# Minibinder mutations against a Stappiaceae phage tail assembly protein

The target is a phage tail assembly protein from Stappiaceae, or possibly one domain of it.

Target sequence: MAKPKSKDVKLEFPVEHDGREISVLTIRRMRAGDSLIAEGVESQAEAGFALLAELAGQPIEVIKALDLDDFAAASEAMASQMGKQSRALMKAMKQSDEAASPGGI

Starting binder sequence: PVLAIAAELKRRVEERLREYRRKGISRLLEVIIVVATDIFIVRLIKKAEETTEEERRRRMESWLRAIDDLLEKSAREARQ

Here is the predicted structure of the unmutated complex.
Amino acid sequence: MAKPKSKDVKLEFPVEHDGREISVLTIRRMRAGDSLIAEGVESQAEAGFALLAELAGQPIEVIKALDLDDFAAASEAMASQMGKQSRALMKAMKQSDEAASPGGI
Amino acid sequence: PVLAIAAELKRRVEERLREYRRKGISRLLEVIIVVATDIFIVRLIKKAEETTEEERRRRMESWLRAIDDLLEKSAREARQ
Repeated sequence: MAKPKSKDVKLEFPVEHDGREISVLTIRRMRAGDSLIAEGVESQAEAGFALLAELAGQPIEVIKALDLDDFAAASEAMASQMGKQSRALMKAMKQSDEAASPGGI
Repeated sequence: PVLAIAAELKRRVEERLREYRRKGISRLLEVIIVVATDIFIVRLIKKAEETTEEERRRRMESWLRAIDDLLEKSAREARQ
């Protein structure tokens, strides 16, 4: 059985958990069953953290302890693996950033 | 300031998800929108010192329009 591709996210600010230093998150590809994680949580914000933790193979406490820049990078890596609807939203976000920057708003 | 806009955005996204859930959008789409909105908010926070409140509000409205377009398209496809 071929192993799924994954994406490595090198943390700018490593996280210590249970006496270990975590400096890289390896985000595996999302599987159909992973979407059930959202059905098991009470809030949408918790669902996002829970999904990222599952795909990274890390306790949710590690995800919650990430620096903001590292959280964004990990979330982007996950979003790139959630299908074309997710990629379309990421593209829309980049277009918004470019319009605000080049035009000077 | 920026935290207030982020809270407003989260509330407005939740309202949309609640409405479109009744129209048959998938749970996966809901998670996608939540994850993308979290990324958007982080980027908004990072640029708070470089942007005005008016610019941040304009970006929020643009983001909500992108979400509305995706939700409507997905709801239309769910009815087929």

All structures and effects described here are computed predictions, which may be plausible but have not been verified by experiment.

## Helix 2 and its neighbours

Following the binder mutations I33V/V34I in design 1, the complex is predicted to be about as stable as the baseline, the best design so far. Both mutations lie in helix 2 and differ from the original by one carbon. Position 33 still grazes target L89, and position 34 still rests against target Q44. Binder S74 loses its hydrogen bond to target Q85 at no apparent net cost. The starting sequence remains the baseline.

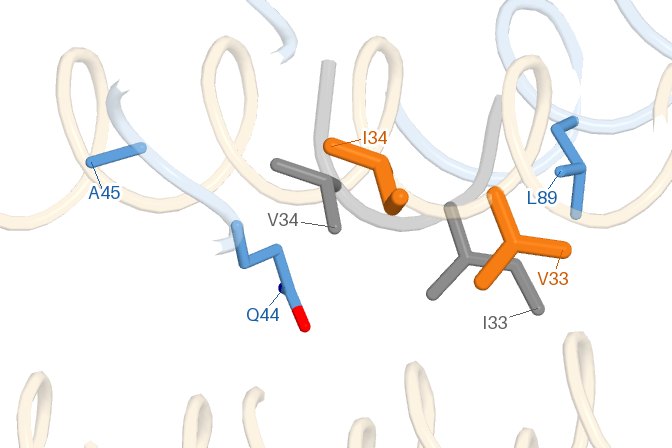
V34I and I33V near target Q44, A45 and L89, with old side chains in gray, new ones in orange and target residues in blue. The close-ups each come from a single predicted structure, whose polar contacts are dashed; the text goes by what most predictions agree on, which may be fewer bonds.

Design 2, V42A/R59E/L70F, is predicted to bind more loosely than the baseline. The model cannot place it reliably, so its contacts are unknown. In the baseline, V42 lies against target L68, F71 and A72, and L70 against target Q85 and L89. R59 sits near target D97, where a glutamate might be repelled, but no single mutation can be blamed.

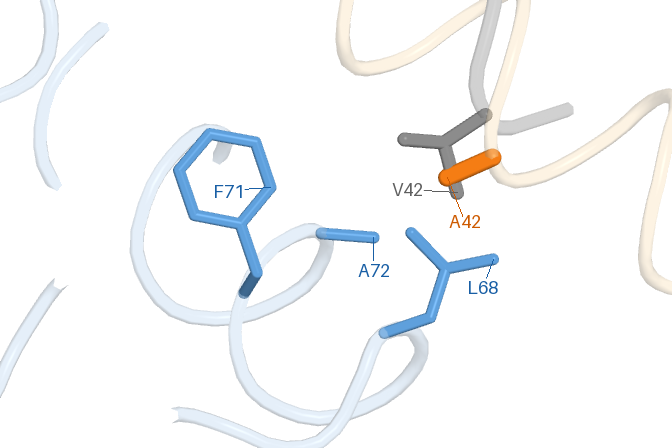
V42A with target L68, F71 and A72.

After E14P/I32M/V35L/A36V, design 3 is predicted to hold the target more loosely than the baseline. M32 trades target Q85 for L89, L35 extends to target F71 and S75, and V36 adds target M90 and M93. However, binder D38 loses target F71 and binder I39 loses target E76. The larger side chains may shift helix 2, and proline may distort helix 1.

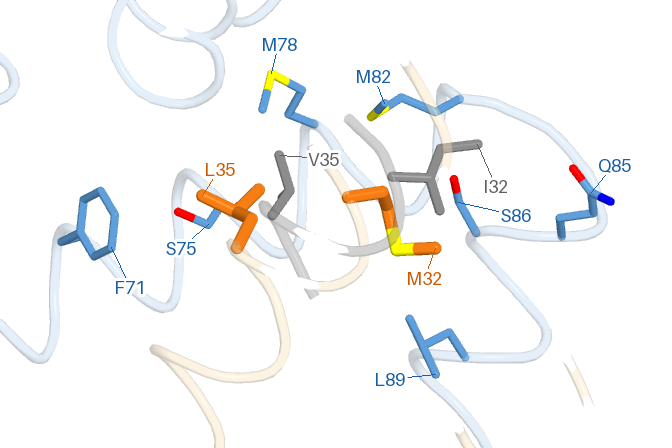
I32M and V35L among target F71, S75, M78, M82, Q85, S86 and L89.

Should E14N/V34Q/I39H be adopted (design 4), the target is expected to be held far more weakly. No dependable binding arrangement emerges. E14 and V34 lie by target Q44, whereas I39 is surrounded by target S75, E76, M90 and M93. A polar ring plausibly fits poorly beside those methionines, although its effect is not isolated.

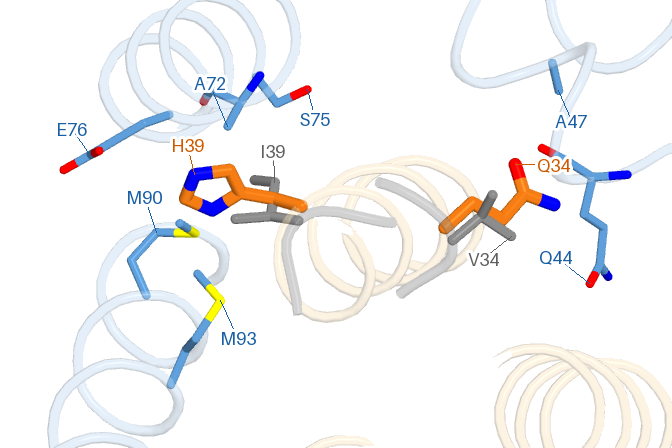
I39H and V34Q with target Q44, S75, E76, M90 and M93.

## The helix 3 face and the flanks of helix 2

Following E55P/L70F in design 5, the modelled complex is more stable. In helix 3, F70 keeps the leucine's partners, target Q85 and L89, and may cover them better with its broad ring. P55 gives up a contact with target I105, while binder F40 gains target M90, K94 and D97. L70F also appears in design 2, which is predicted to be weaker, so its context matters. Design 5 becomes the baseline.

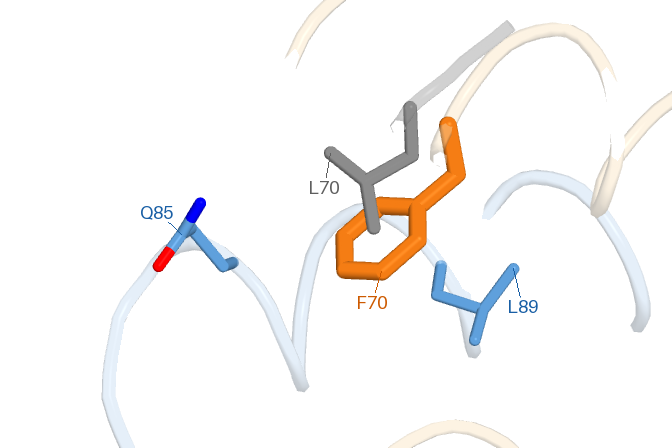
L70F against target Q85 and L89.

Design 6, R27F/L29S/E30T/I67F, is computed to be far looser than the baseline. F27 lies along target S35, A38 and E39 but lacks the arginine's hydrogen bond to the backbone of target V41. S29 loses target Q85, and T30 loses a hydrogen bond to target Q44. Although F67 adds target L89, this apparently cannot offset the losses at the start of helix 2.

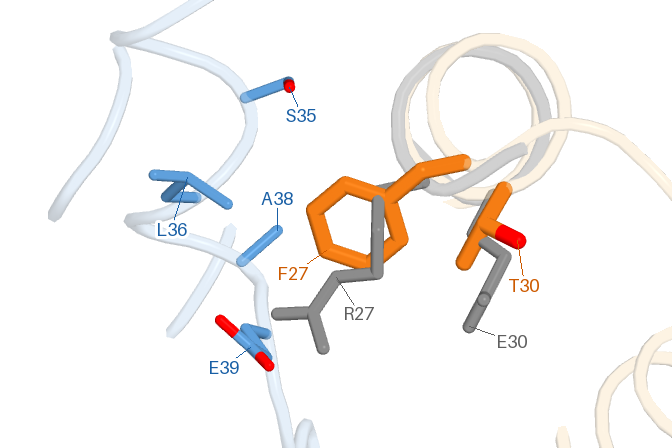
R27F and E30T near target S35, L36, A38 and E39, with the old binder laid onto the new pose.

After F40L/S62A, design 7 is predicted to grip the target less tightly than the baseline. F40 spans target M90, M93, K94 and D97, whereas L40 only brushes M93. A62 draws back from target S96, and binder W63 loses its hydrogen bond to target D97. Thinner coverage of this target helix is a likely cause.

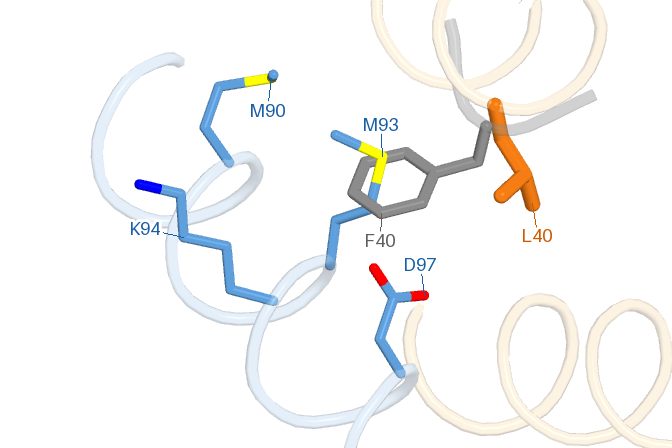
F40L with target M90, M93, K94 and D97.

With I32M/I39M (design 8), the target is expected to be held far more weakly, and the binder has no well-defined position. In the baseline, I32 meets target S86, and I39 meets target S75, E76 and M90. Methionine preserves hydrophobicity, which suggests that the compact, branched shape of isoleucine matters at one or both sites.

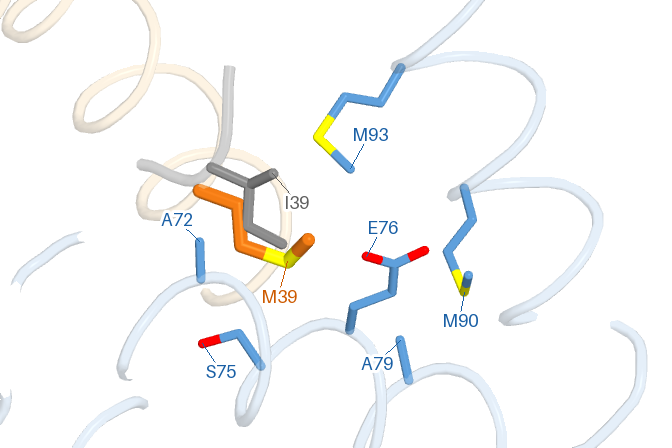
I39M among target A72, S75, E76, A79, M90 and M93.

## The polar patch at target S96 and D97

Following I33V/V34I/V42A/W63K in design 9, the predicted complex is more stable. W63 lies against target M93 and hydrogen-bonds to target D97. K63 keeps the M93 contact, hydrogen-bonds to that residue's backbone and to target S96, and forms a salt bridge with D97. Lysine suits such a site, offering a hydrocarbon stem and a charged tip.

V33 and I34 keep their contacts, while A42 only skims target L68, F71 and A72, and binder F40 largely disengages. Since I33V/V34I is neutral in design 1, W63K is a plausible source of the gain, though it is not separated from V42A. All four mutations enter the baseline.

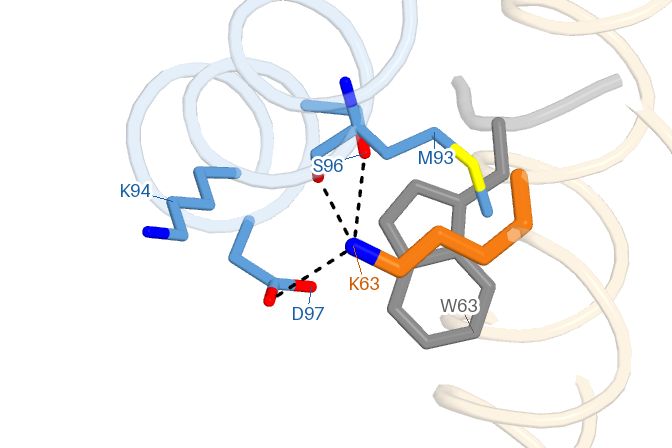
W63K with target M93, K94, S96 and D97.

Design 10, F40Y/A42I/K63N, is expected to bind far more loosely than the baseline. Y40 makes fuller contact with target M93, and I42 with target L68, F71 and A72. The shorter, neutral N63 still hydrogen-bonds to target D97 but loses the salt bridge and the other hydrogen bonds. Binder D38 also loses target F71, so the added bulk may displace helix 2.

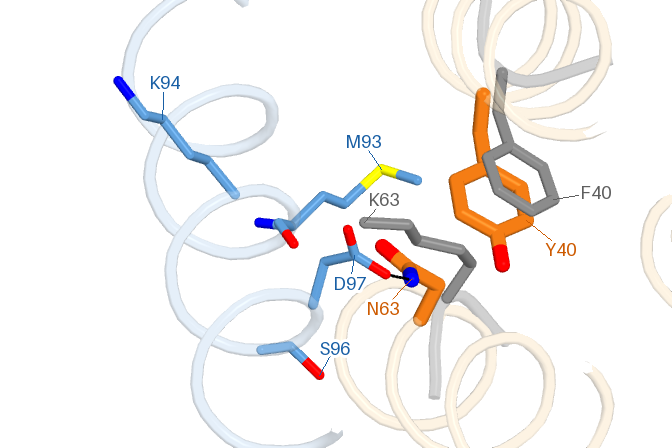
K63N and F40Y near target M93, K94, S96 and D97.

## The surface around target Q85 and L89, and the acidic edges

After R27G/I32H/F40W/F70M, design 11 is predicted to hold the target far more loosely, with no trustworthy placement. Glycine removes the side chain that meets target A38 and E39, and tryptophan adds bulk near target M93. I32 and F70 both cover target Q85 and L89, so replacing them together may undermine a shared hydrophobic patch.

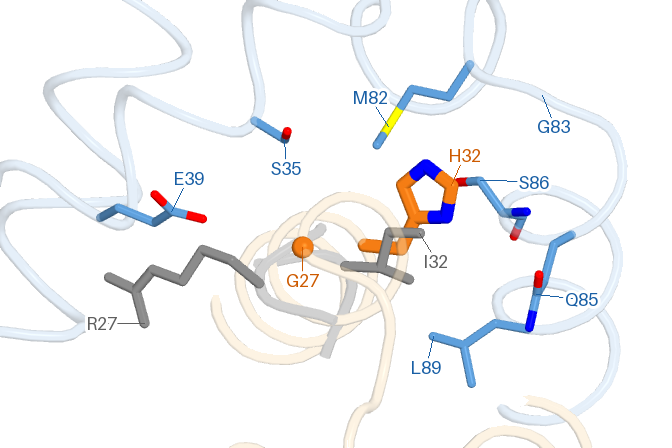
I32H and R27G with target S35, E39, Q85, S86 and L89.

Should K10R/K46Y/S62D/K63S be adopted (design 12), binding is expected to be far weaker. R10 moves closer to target A45, but Y46 forfeits the salt bridges to target D67 and D69. D62 and S63 lose the hydrogen bonds around target S96, and the salt bridge to target D97 disappears. Removing two lysines and adding an aspartate probably suits these acidic surroundings poorly.

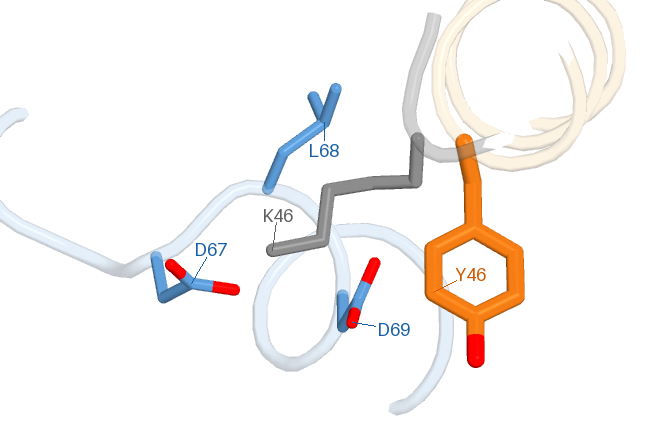
K46Y beside target D67, L68 and D69.

Following A66D/F70N in design 13, the complex is predicted to be far less stable, and its geometry is uncertain. A66 lies near target L89, A92 and M93, where an aspartate would have to shed water without a charged partner. Asparagine likewise replaces the ring over target Q85 and L89. The result suggests that this face of helix 3 needs to stay nonpolar.

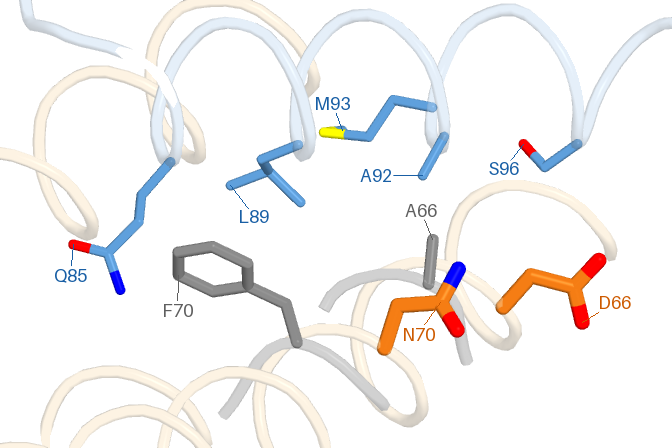
F70N and A66D near target Q85, L89, A92, M93 and S96, with the variant laid onto the earlier design's pose.

## The middle of helix 2 and the contacts on either side

Design 14, D38S/I39A/R43K/R59T, is predicted to be far looser than the baseline and cannot be positioned with confidence. D38 normally meets target F71, while R43 and R59 form salt bridges with target E76 and D97, respectively. Alanine at position 39 would leave a gap beside target S75, E76 and M90. Any of these changes could contribute.

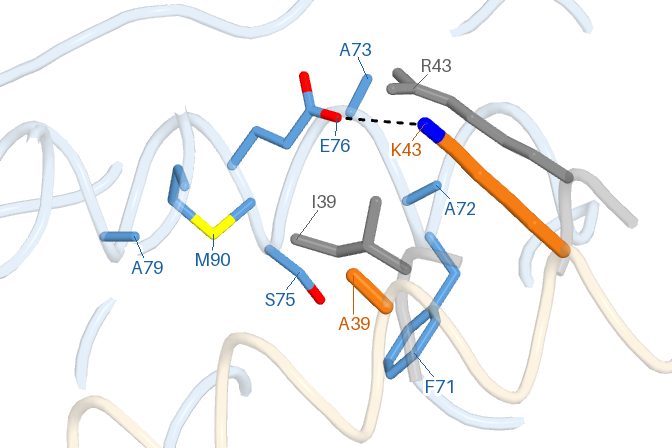
I39A and R43K with target F71, A72, S75, E76 and M90.

After I34Q/A36W/K63T/F70N, design 15 is expected to hold the target far more loosely, again without a reliable structure. A36 nestles against target L89, M90 and M93, probably leaving no room for tryptophan. The other mutations remove the isoleucine beside target Q44, the charge facing target D97 and the ring over target L89.

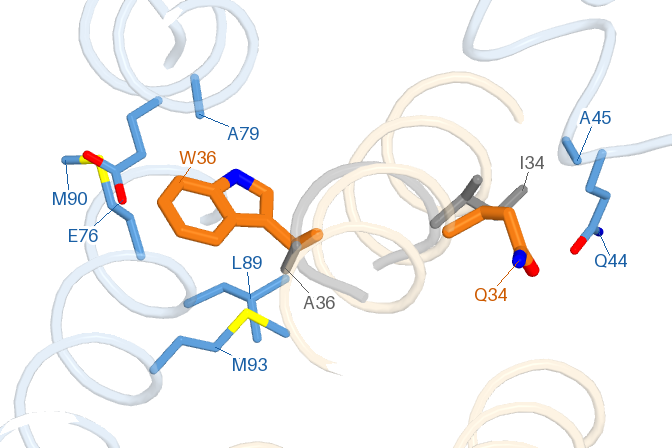
A36W and I34Q with target Q44, A45, L89, M90 and M93.

With K10R/L29V/K46S (design 16), the target is predicted to be held more tightly. R10 rests against target A45, V29 retreats from target Q85, and S46 replaces the salt bridges to target D67 and D69 with a hydrogen bond to D69. Binder R27 gains a salt bridge with target E39.

The contacts do not clearly explain the gain, since the R10 and R27 interactions also occur in design 12, which is predicted to be much weaker. They do suggest that a positive charge at position 46 is dispensable. Design 16 becomes the baseline.

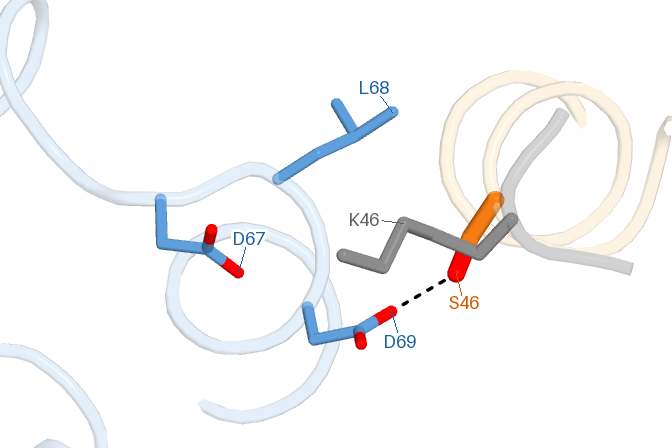
K46S beside target D67, L68 and D69.

## The site between target Q44 and F71

Following V35Y/D38E in design 17, the modelled complex is far less stable. V35 sits against target M78 and M82. Y35 loses M82, reaches target L51 and hydrogen-bonds to the backbone of target G48. E38 leaves target F71 and only grazes target Q44. Binder A42 and R43 also lose contacts, consistent with larger side chains prying helix 2 away.

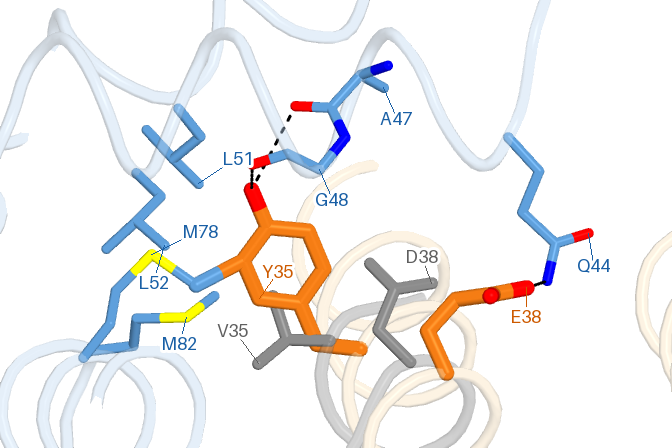
V35Y and D38E among target Q44, G48, L51, M78 and M82.

Design 18, E14S/T37S/D38N/A66V, is predicted to bind more tightly than the baseline. N38 keeps target F71 and adds a hydrogen bond to the backbone of target Q44. Its amide can donate such a bond, unlike a charged aspartate, and is easier to bury. V66 fills the space against target A92 and M93, while S14 and S37 make only marginal contact with Q44. All four mutations are carried forward.

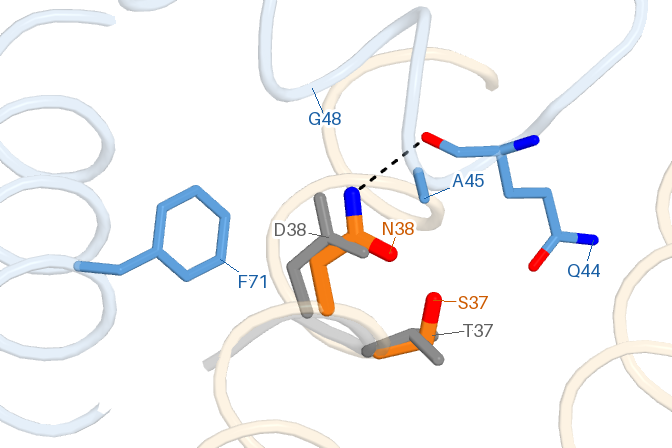
D38N and T37S near target Q44, A45, G48 and F71.

After I34V/N38D/V66A/I67V, design 19 is predicted to hold the target more loosely than the baseline. V34 still meets target Q44, and V67 is peripheral. D38 loses the backbone hydrogen bond to Q44, A66 loses target M93, and binder R10 and V13 also release Q44. This partial reversal of design 18 supports N38 and V66 jointly, without distinguishing between them. The baseline is unchanged.

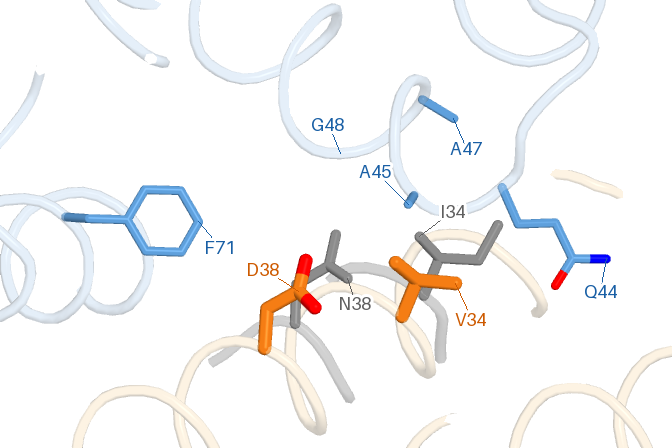
N38D and I34V near target Q44, A45, A47, G48 and F71.

## The resulting interface

Design 18 is the best overall. It is predicted to bind far better than the starting sequence, and its interface is modelled with confidence.

Final binder sequence: PVLAIAAELRRRVSERLREYRRKGISRLVEVIVIVASNIFIARLISKAEETTEEPRRRRMESKLRVIDDFLEKSAREARQ

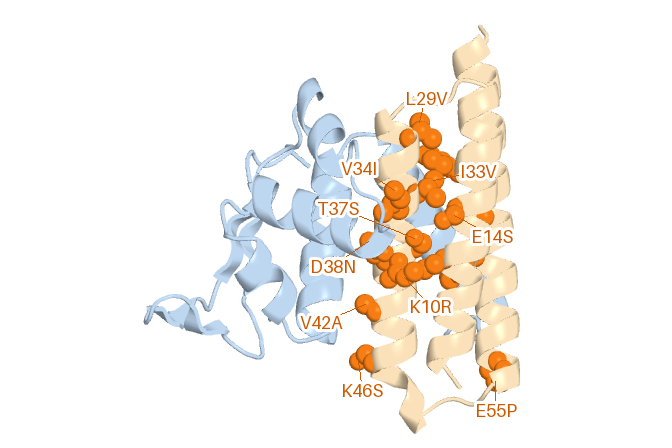
The whole final complex, with the target in pale blue, the binder in pale orange and side chains that differ from the start as orange spheres.

The predictions favor a compact hydrophobic face on binder helix 2. I32 covers target Q85, S86 and L89, V35 meets target M78 and M82, A36 meets target L89 and M90, and I39 meets target S75, E76 and M90. Every design that alters these positions is predicted to be weaker, though always with several mutations at once. On helix 3, the predictions favor nonpolar V66 against target A92 and M93, and aromatic F70 over target Q85 and L89.

Around this core, they favor matched polar groups: a neutral amide at position 38 for the backbone of target Q44, a long, positive side chain at position 63 for target S96 and D97, and arginines at positions 43 and 59 for target E76 and D97. Small residues are accommodated at positions 42 and 46. The changes to avoid, by these predictions, are added bulk at positions 35 and 36, any replacement of I39 tried here, polar residues at positions 66 and 70, and short, uncharged side chains at position 63.